A tryptophan, carried on a helix beside a largely hydrophobic β-strand, distinguishes this site on an acyl-CoA N-acyltransferase from Penicillium. The binder is a 64-residue miniprotein. All structures here are modeled, and every effect on binding is a prediction drawn from them.

Target, possibly a single domain of the enzyme: MGLNFTSRVAKHLQRNSDFFVIIYGKDQDSEFGPIGTLFLESSHREMAHHRCSKLGIGILKKYQYYETEAINWALNWAFNSAGLHRVEMNVPSWNMRRCKLCDKMGFNTEGERKECYFKDDEWWNEVNMSMLQRDWKKR

Starting binder: SILEEVEPDKEFEKQIKKDLKDYELIFVLQLTMKNGDIFSQYYLQSKDEKKKDEPPIVLLIKEN

Folding the sequences together gives this model.
């Protein structure tokens, strides 16, 4: 048995910059159920040298308290494992809870795309937020 | 943070084999973050050779 699990694991992680993650909750009966999804959208191949990815997350309303922990996990992977320079989050302006959460977590608002979403007979902005690796390391 | 390979939870591995039959569990990593959060990361690959280029699916469990 000459396997080097650390080298194999590291190579696998480095090769797969796009992740699709299913978040599972564990109950008292040792049953596991999916409670949300999370993904890091890598740049187009020609833009990969910029080391920037977009973070998407969706968690069932009942389990929204996991959102901070899930985002923290994703940031750790992005900055420590994938070596990204920058992580972006684009949040619809109607989602004030997420906007406030991301701001509290240290994301910076860089701007808004005006009225690019239509919902509930209203037009809403897209809030463009980001975090840089150096700022994450200071946290 | 500390990242280490661990053995899969036996009950969850059984559930994965039952519920995600088209996927193979490759390895499990456990991450202990600086703030004390502990996550288990189950990496799954499609058994379909035509889908080997698809991104892996990661099942994420908060342990504490």
């Amino acid at each position: 048995m000459g396997l080097n699990f650390t080298s194999r694991v590291a190579k696998h992680l480095q090769r797969n910059s796009d992740f699709f993650v299913i978040i599972y909750g564990k109950d008292q009966d040792s049953e596991f159920g999916p409670i949300g999804t999370l993904f890091l959208e890598s740049s187009h191949r020609e833009m990969a040298h910029h080391r920037c990815s977009k973070l998407g997350i969706g968690i069932l309303k009942k389990y929204q308290y996991y959102e901070t922990e899930a985002i923290n996990w994703a940031l750790n992977w992005a900055f420590n494992s994938a070596g990204l320079h920058r992580v972006e989050m684009n949040v619809p302006s109607w989602n004030m809870r997420r906007c406030k959460l991301c701001d509290k977590m240290g994301f910076n608002t860089e701007g808004e795309r005006k009225e690019c979403y239509f919902k509930d007979d209203e037009w809403w902005n897209e809030v463009n937020m980001s975090m840089l690796q150096r700022d994450w390391k200071k946290r | 943070s500390i990242l280490e390979e661990v053995e899969p939870d036996k009950e969850f591995e059984k559930q994965i084999k039952k519920d995600l039959k088209d996927y193979e569990l490759i390895f499990v990593l456990q991450l202990t973050m600086k703030n004390g959060d502990i996550f288990s990361q189950y990496y799954l690959q499609s058994k379909d050779e035509k889908k080997k280029d698809e991104p892996p699916i990661v099942l994420l469990i908060k342990e504490n």

The binder's fourth strand pairs with the target strand, through backbone hydrogen bonds from binder V58 and L60 to target F20, I22 and Y24. Its third strand faces target W73, and its helix meets target F32. Substitutions always refer to the binder. Each variant is built on and compared with the working design, the best so far.

S1M/Q15K is expected to weaken binding. At the binder's terminus, M1 rests against target N76, which serine only grazed. In the helix, K15 keeps both the side-chain contact and the backbone hydrogen bond that glutamine made with target F32. These contacts do not explain the decline.

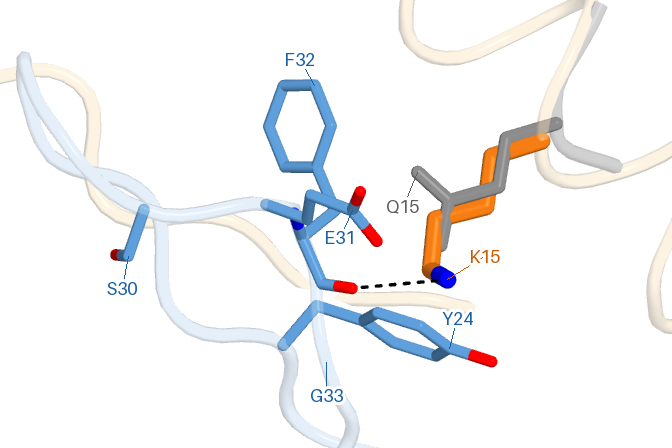
Q15K near target Y24 and F32, with the old side chain gray, the new one orange and target residues blue. In every panel, a dashed line is a polar contact in that particular model; the text goes by what most predictions agree on, which may be fewer bonds.

Predicted affinity after I57K/V58Y stands far below that of the working design, and no reliable pose emerges. Binder I57 lay against target F20 and I22, and V58 against target F19 and V21. A charge and a bulky ring may fit poorly along this greasy strand pairing.

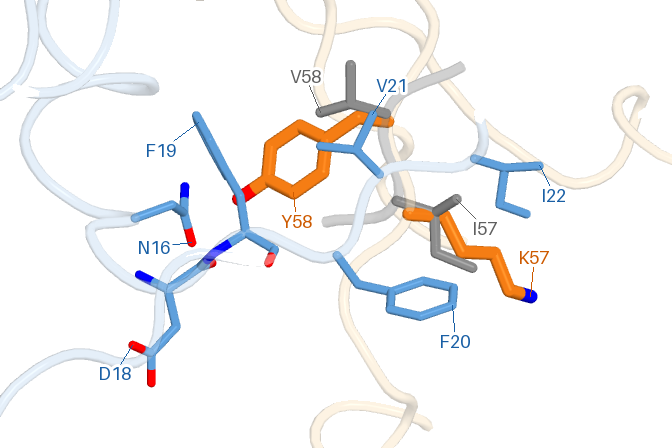
I57K/V58Y overlaid on the earlier pose, beside target F19, F20, V21 and I22.

For F12T/L29E, the computed call is unfavorable. The pose changes, with binder T12 retaining target F32 but losing Y24, and E29 giving up leucine's contact with target V9. Reduced hydrophobic contact may contribute, though the two effects cannot be separated.

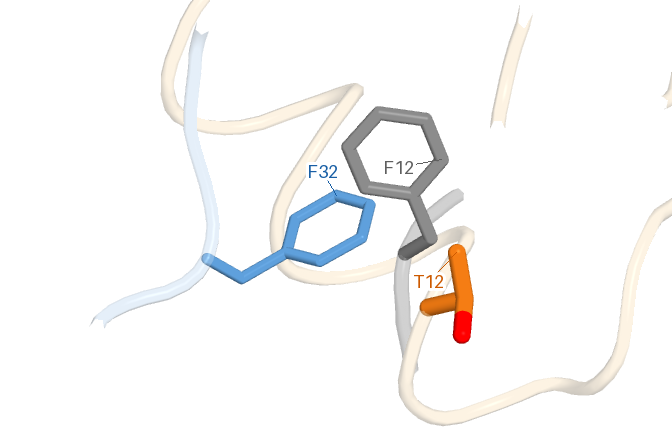
F12T beside target F32, with the old binder overlaid on the new pose.

Q15L/F39Y sends predicted binding sharply downward. Binder L15 still touches target F32 but cannot hydrogen-bond to its backbone. On the third strand, Y39 stays against target W73 and exchanges side-chain contact with E69 for a hydrogen bond to its backbone. Either exchange could be costly.

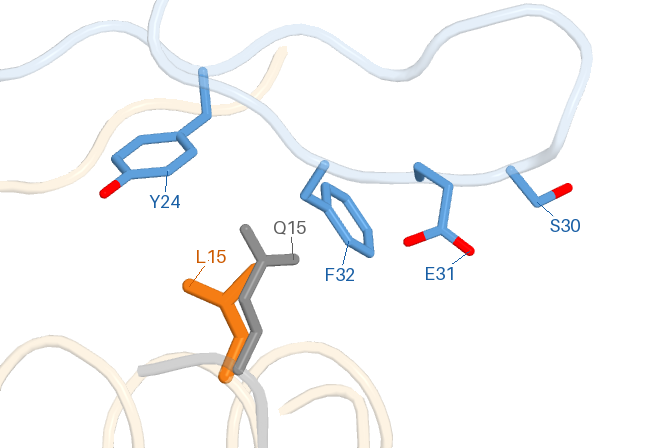
Q15L near target Y24, S30, E31 and F32.

With M33Q/P56G, modeled binding is greatly weakened and the binder's placement becomes uncertain. Binder M33 lay against target N72 and N76, and P56 against target N16. Glutamine is more polar than methionine, and glycine may loosen the loop entering the pairing strand.

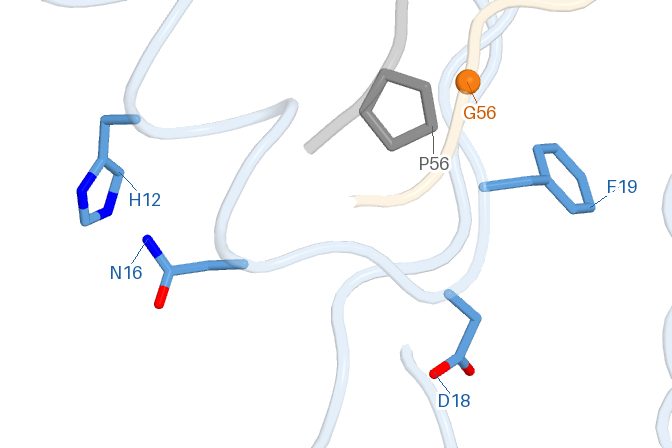
P56G near target H12, N16, D18 and F19.

F12R/L60Q moves computed binding steeply downward, leaving no dependable pose. Binder F12 touched target Y24 and F32, while L60 nestled among target V21, I23 and W73. A polar amide plausibly suits that hydrophobic recess poorly.

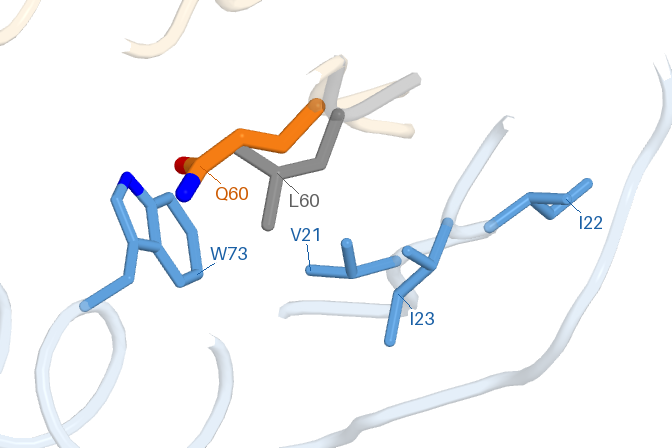
L60Q overlaid on the earlier pose, among target V21, I22, I23 and W73.

The prediction for F12L/L59W is strongly unfavorable, with the complex unresolved. Both binder positions bordered target Y24, and L59 also met target I22. Tryptophan may be too large for this side of the paired strands.

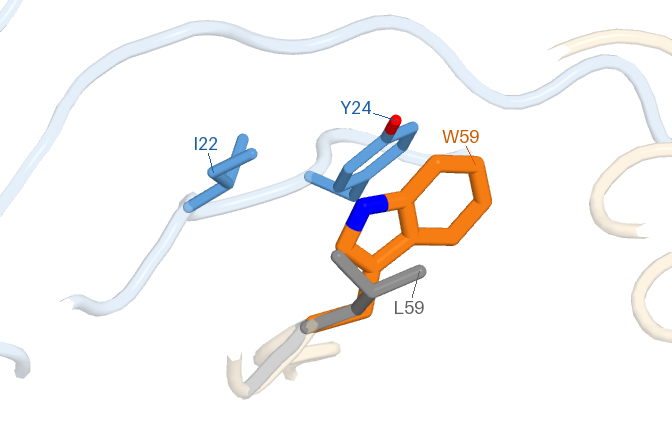
L59W overlaid on the earlier pose, beside target I22 and Y24.

F27L/I61L is expected to reduce binding. Binder L61 extends its reach from target F32 to Y24 and G25, but L27 loses the ring's contacts with target V9 and H12. Binder Y43 and P56 also release target L13 and N16, so these scattered losses may outweigh the local gain.

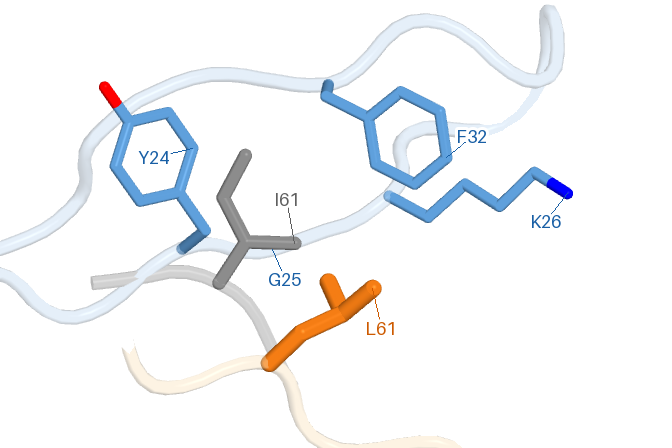
I61L near target Y24, G25, K26 and F32.

Modeled affinity after Y43V/I57Y falls well short of the working design's, without a trustworthy pose. Valine may be too short to reach target H12 and L13 as binder Y43 did, while tyrosine at 57 may crowd target F20 and I22.

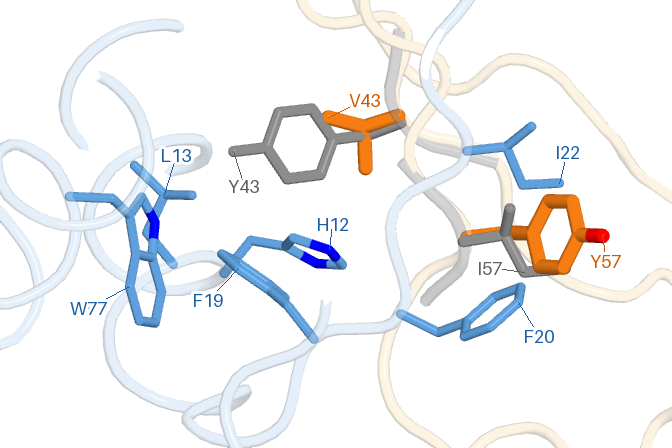
Y43V/I57Y overlaid on the earlier pose, near target H12, L13, F20 and I22.

F12Y/N35M/Q45A/L60M greatly weakens predicted binding and leaves the docking unsettled. Binder N35 and Q45 had no lasting target contacts, whereas F12 and L60 did. Methionine preserves hydrophobicity at 60, so shape may matter there, but no single substitution can be blamed.

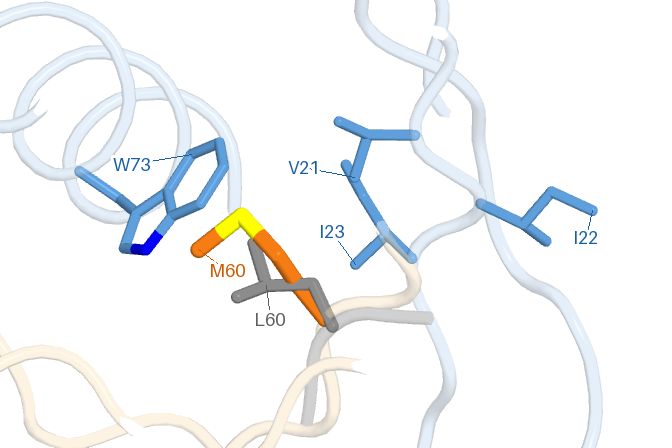
L60M overlaid on the earlier pose, among target V21, I22, I23 and W73.

E5Q/F39H turns computed binding sharply downward. Binder H39 keeps target E69 and W73 and adds hydrogen bonds to Y66 and E69. However, neutral Q5 loses glutamate's salt bridge to target R8 and its contact with F5, while binder F27 and P56 release target H12 and N16. The new polar bonds apparently do not compensate.

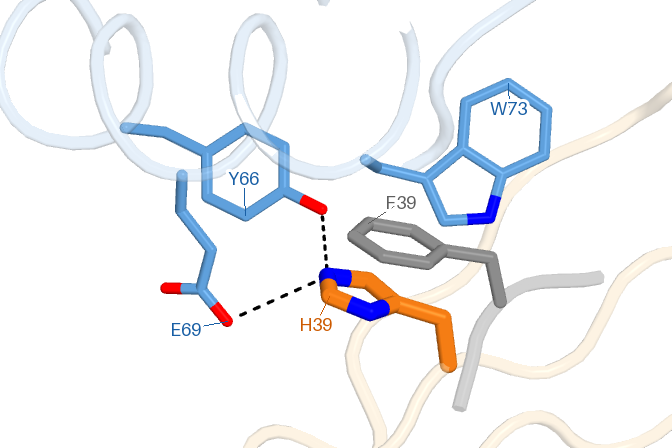
F39H beside target Y66, E69 and W73.

For D9N/E11K, the predicted call is favorable. Neither original residue held a steady contact, and now binder N9 brushes target F32 while binder K11 skims target D29 and S30. Removing two acids and adding a base may suit this acidic target loop. Both substitutions enter the working design.

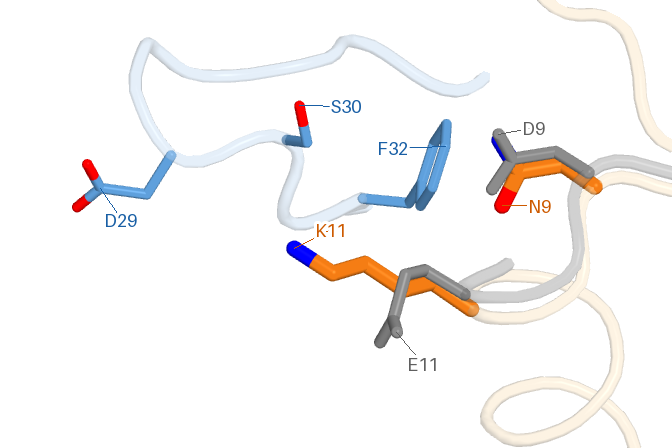
D9N/E11K near target D29, S30 and F32.

E4Q/I26E is expected to weaken binding severely, and its pose is indeterminate. Binder E4 had no persistent partner, while I26 hydrogen-bonded to target R8 through its backbone. Glutamate could keep that bond in principle, so the contacts offer no clear explanation.

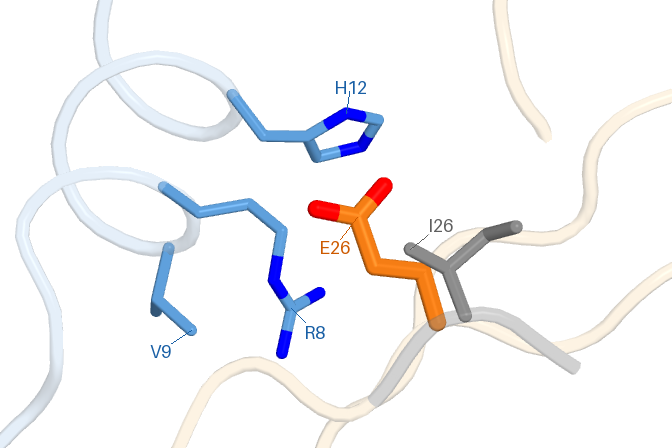
I26E overlaid on the earlier pose, near target R8, V9 and H12.

Predicted affinity after P55N/L60F lies far below the working design's, with no credible placement. Binder P55 had touched target F19 from the loop. At 60, phenylalanine may overfill the space beside target W73, consistent with a preference for leucine's shape.

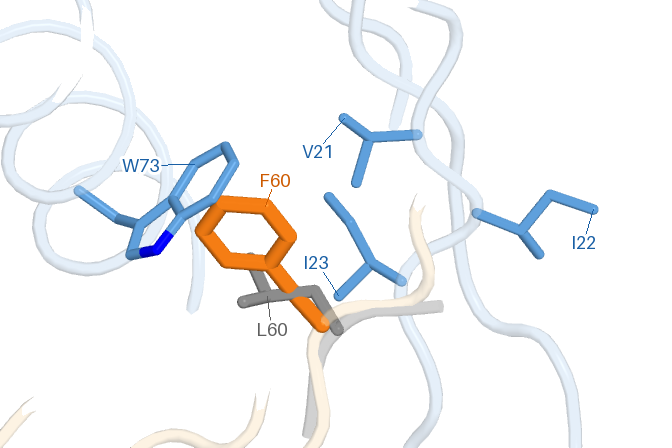
L60F overlaid on the earlier pose, among target V21, I22, I23 and W73.

With E4L/L20A/Q41W/Y43A, modeled binding is much weaker. Binder W41 touches target W73 but lacks glutamine's hydrogen bond to it, and A43 loses target H12 and L13. The pose shifts, bringing binder A20 to target F5 and I16 to target Y24, while binder L4 has no steady partner. The lost third-strand interactions may outweigh these gains.

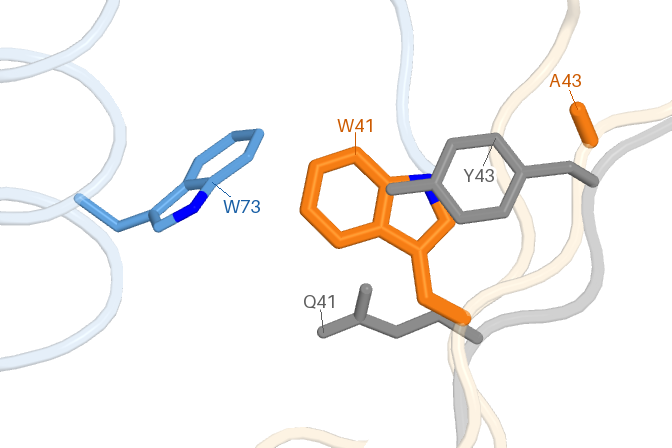
Q41W/Y43A near target W73, with the old binder overlaid on the new pose.

Q15R/D37L/P56F/I57F drives predicted binding far downward and yields no reliable complex. It removes the like-charge pairing of binder D37 with target E69, but also replaces Q15, which bonded to target F32. Rings at binder 56 and 57 may obstruct the start of the strand pairing, where P56 hydrogen-bonded to target F20 through its backbone.

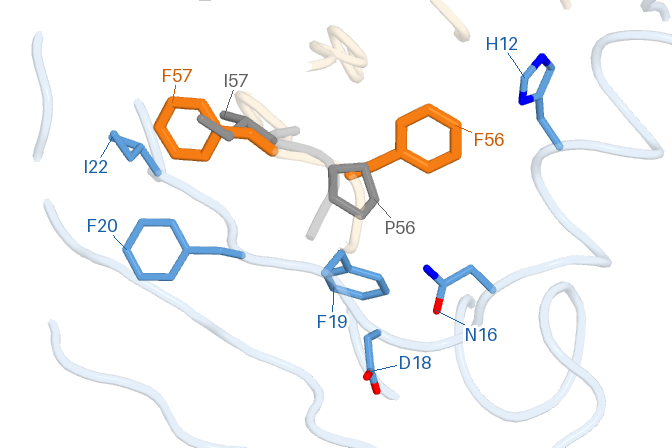
P56F/I57F near target N16, F19, F20 and I22.

The computed verdict on E4Q/L31F is strongly unfavorable. On the binder's second strand, F31 presses against target W73 and N76, which leucine only skimmed, and Q4 has no lasting contact. Binder L3 gains target W77 and M33 gains target W73, while K62 loses target Y66. These mostly added contacts do not account for the drop.

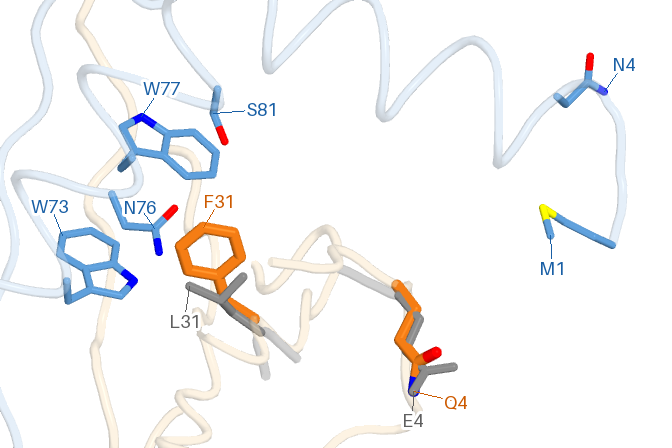
E4Q/L31F near target W73, N76 and W77.

F12R/F27K/Q41E/P55K is expected to improve binding. Binder R12 keeps target F32 but not Y24, K27 loses target R8, V9 and H12, and K55 leaves target F19 to graze Q14, S17 and D18. Binder E41 preserves the hydrogen bond to target W73. In a shifted pose, binder I16, D19 and L20 gain target F32, Y24 and F5, respectively, while Q15 loses its hydrogen bond.

The reseated helix may offset the losses, and the earlier declines cannot be ascribed simply to a need for phenylalanine at binder 12 or 27. All four substitutions are carried forward.

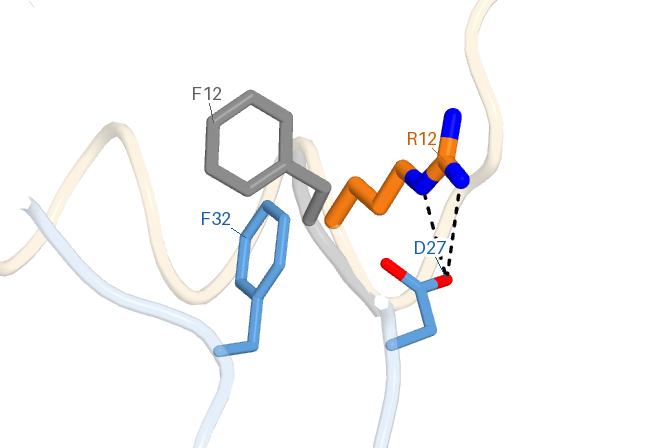
F12R near target D27 and F32, with the old binder overlaid on the new pose.

Predicted affinity after E4N/L59A stands above that of the working design. Binder A59 gives up target I22 but keeps Y24, and N4 has no steady partner. Binder I16 now reaches target Y24, and D19 reaches target P34. The smaller side chain may let the helix settle closer, which would also fit the decline with L59W. Both substitutions are retained.

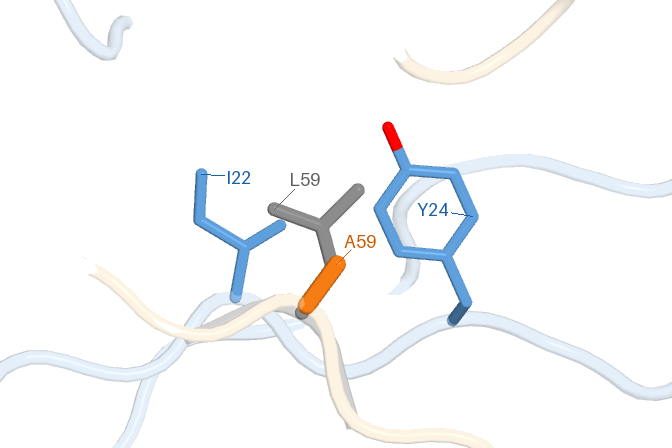
L59A beside target I22 and Y24.

The best design overall combines E4N/D9N/E11K/F12R/F27K/Q41E/P55K/L59A. Its predicted binding is far better than the starting binder's, and its interface is modeled with confidence.

Final binder: SILNEVEPNKKREKQIKKDLKDYELIKVLQLTMKNGDIFSEYYLQSKDEKKKDEKPIVALIKEN

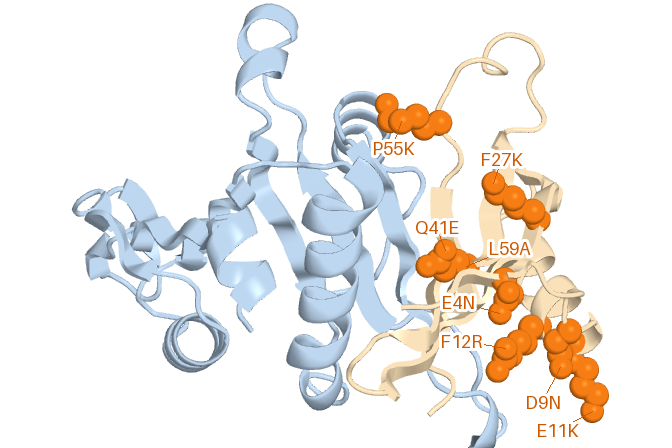
The final complex, with the target pale blue, the binder pale orange and side chains that differ from the start as orange spheres.

Because substitutions were always combined, preferences at single positions remain inferences. The predictions favor an intact strand pairing with target F20, I22 and Y24, carried by aliphatic binder I57, V58 and L60, with a small residue at 59. Target W73 is best served by binder L60, M33 and F39 around its ring and a hydrogen-bond acceptor at 41.

At target Y24 and F32, the models favor hydrophobic contact from binder I16 and I61, with D19 hydrogen-bonding to Y24. Complementary charges line the margins, where binder R12, E54 and K62 form salt bridges with target D27, R15 and E69, respectively, and fewer acids near target D29 appear helpful.

The predictions argue against bulky rings at binder 56 through 60, polar replacements at 57 or 60, and a shortened side chain at 43. They also caution against judging by added contacts alone, since several variants gain them and still lose predicted affinity.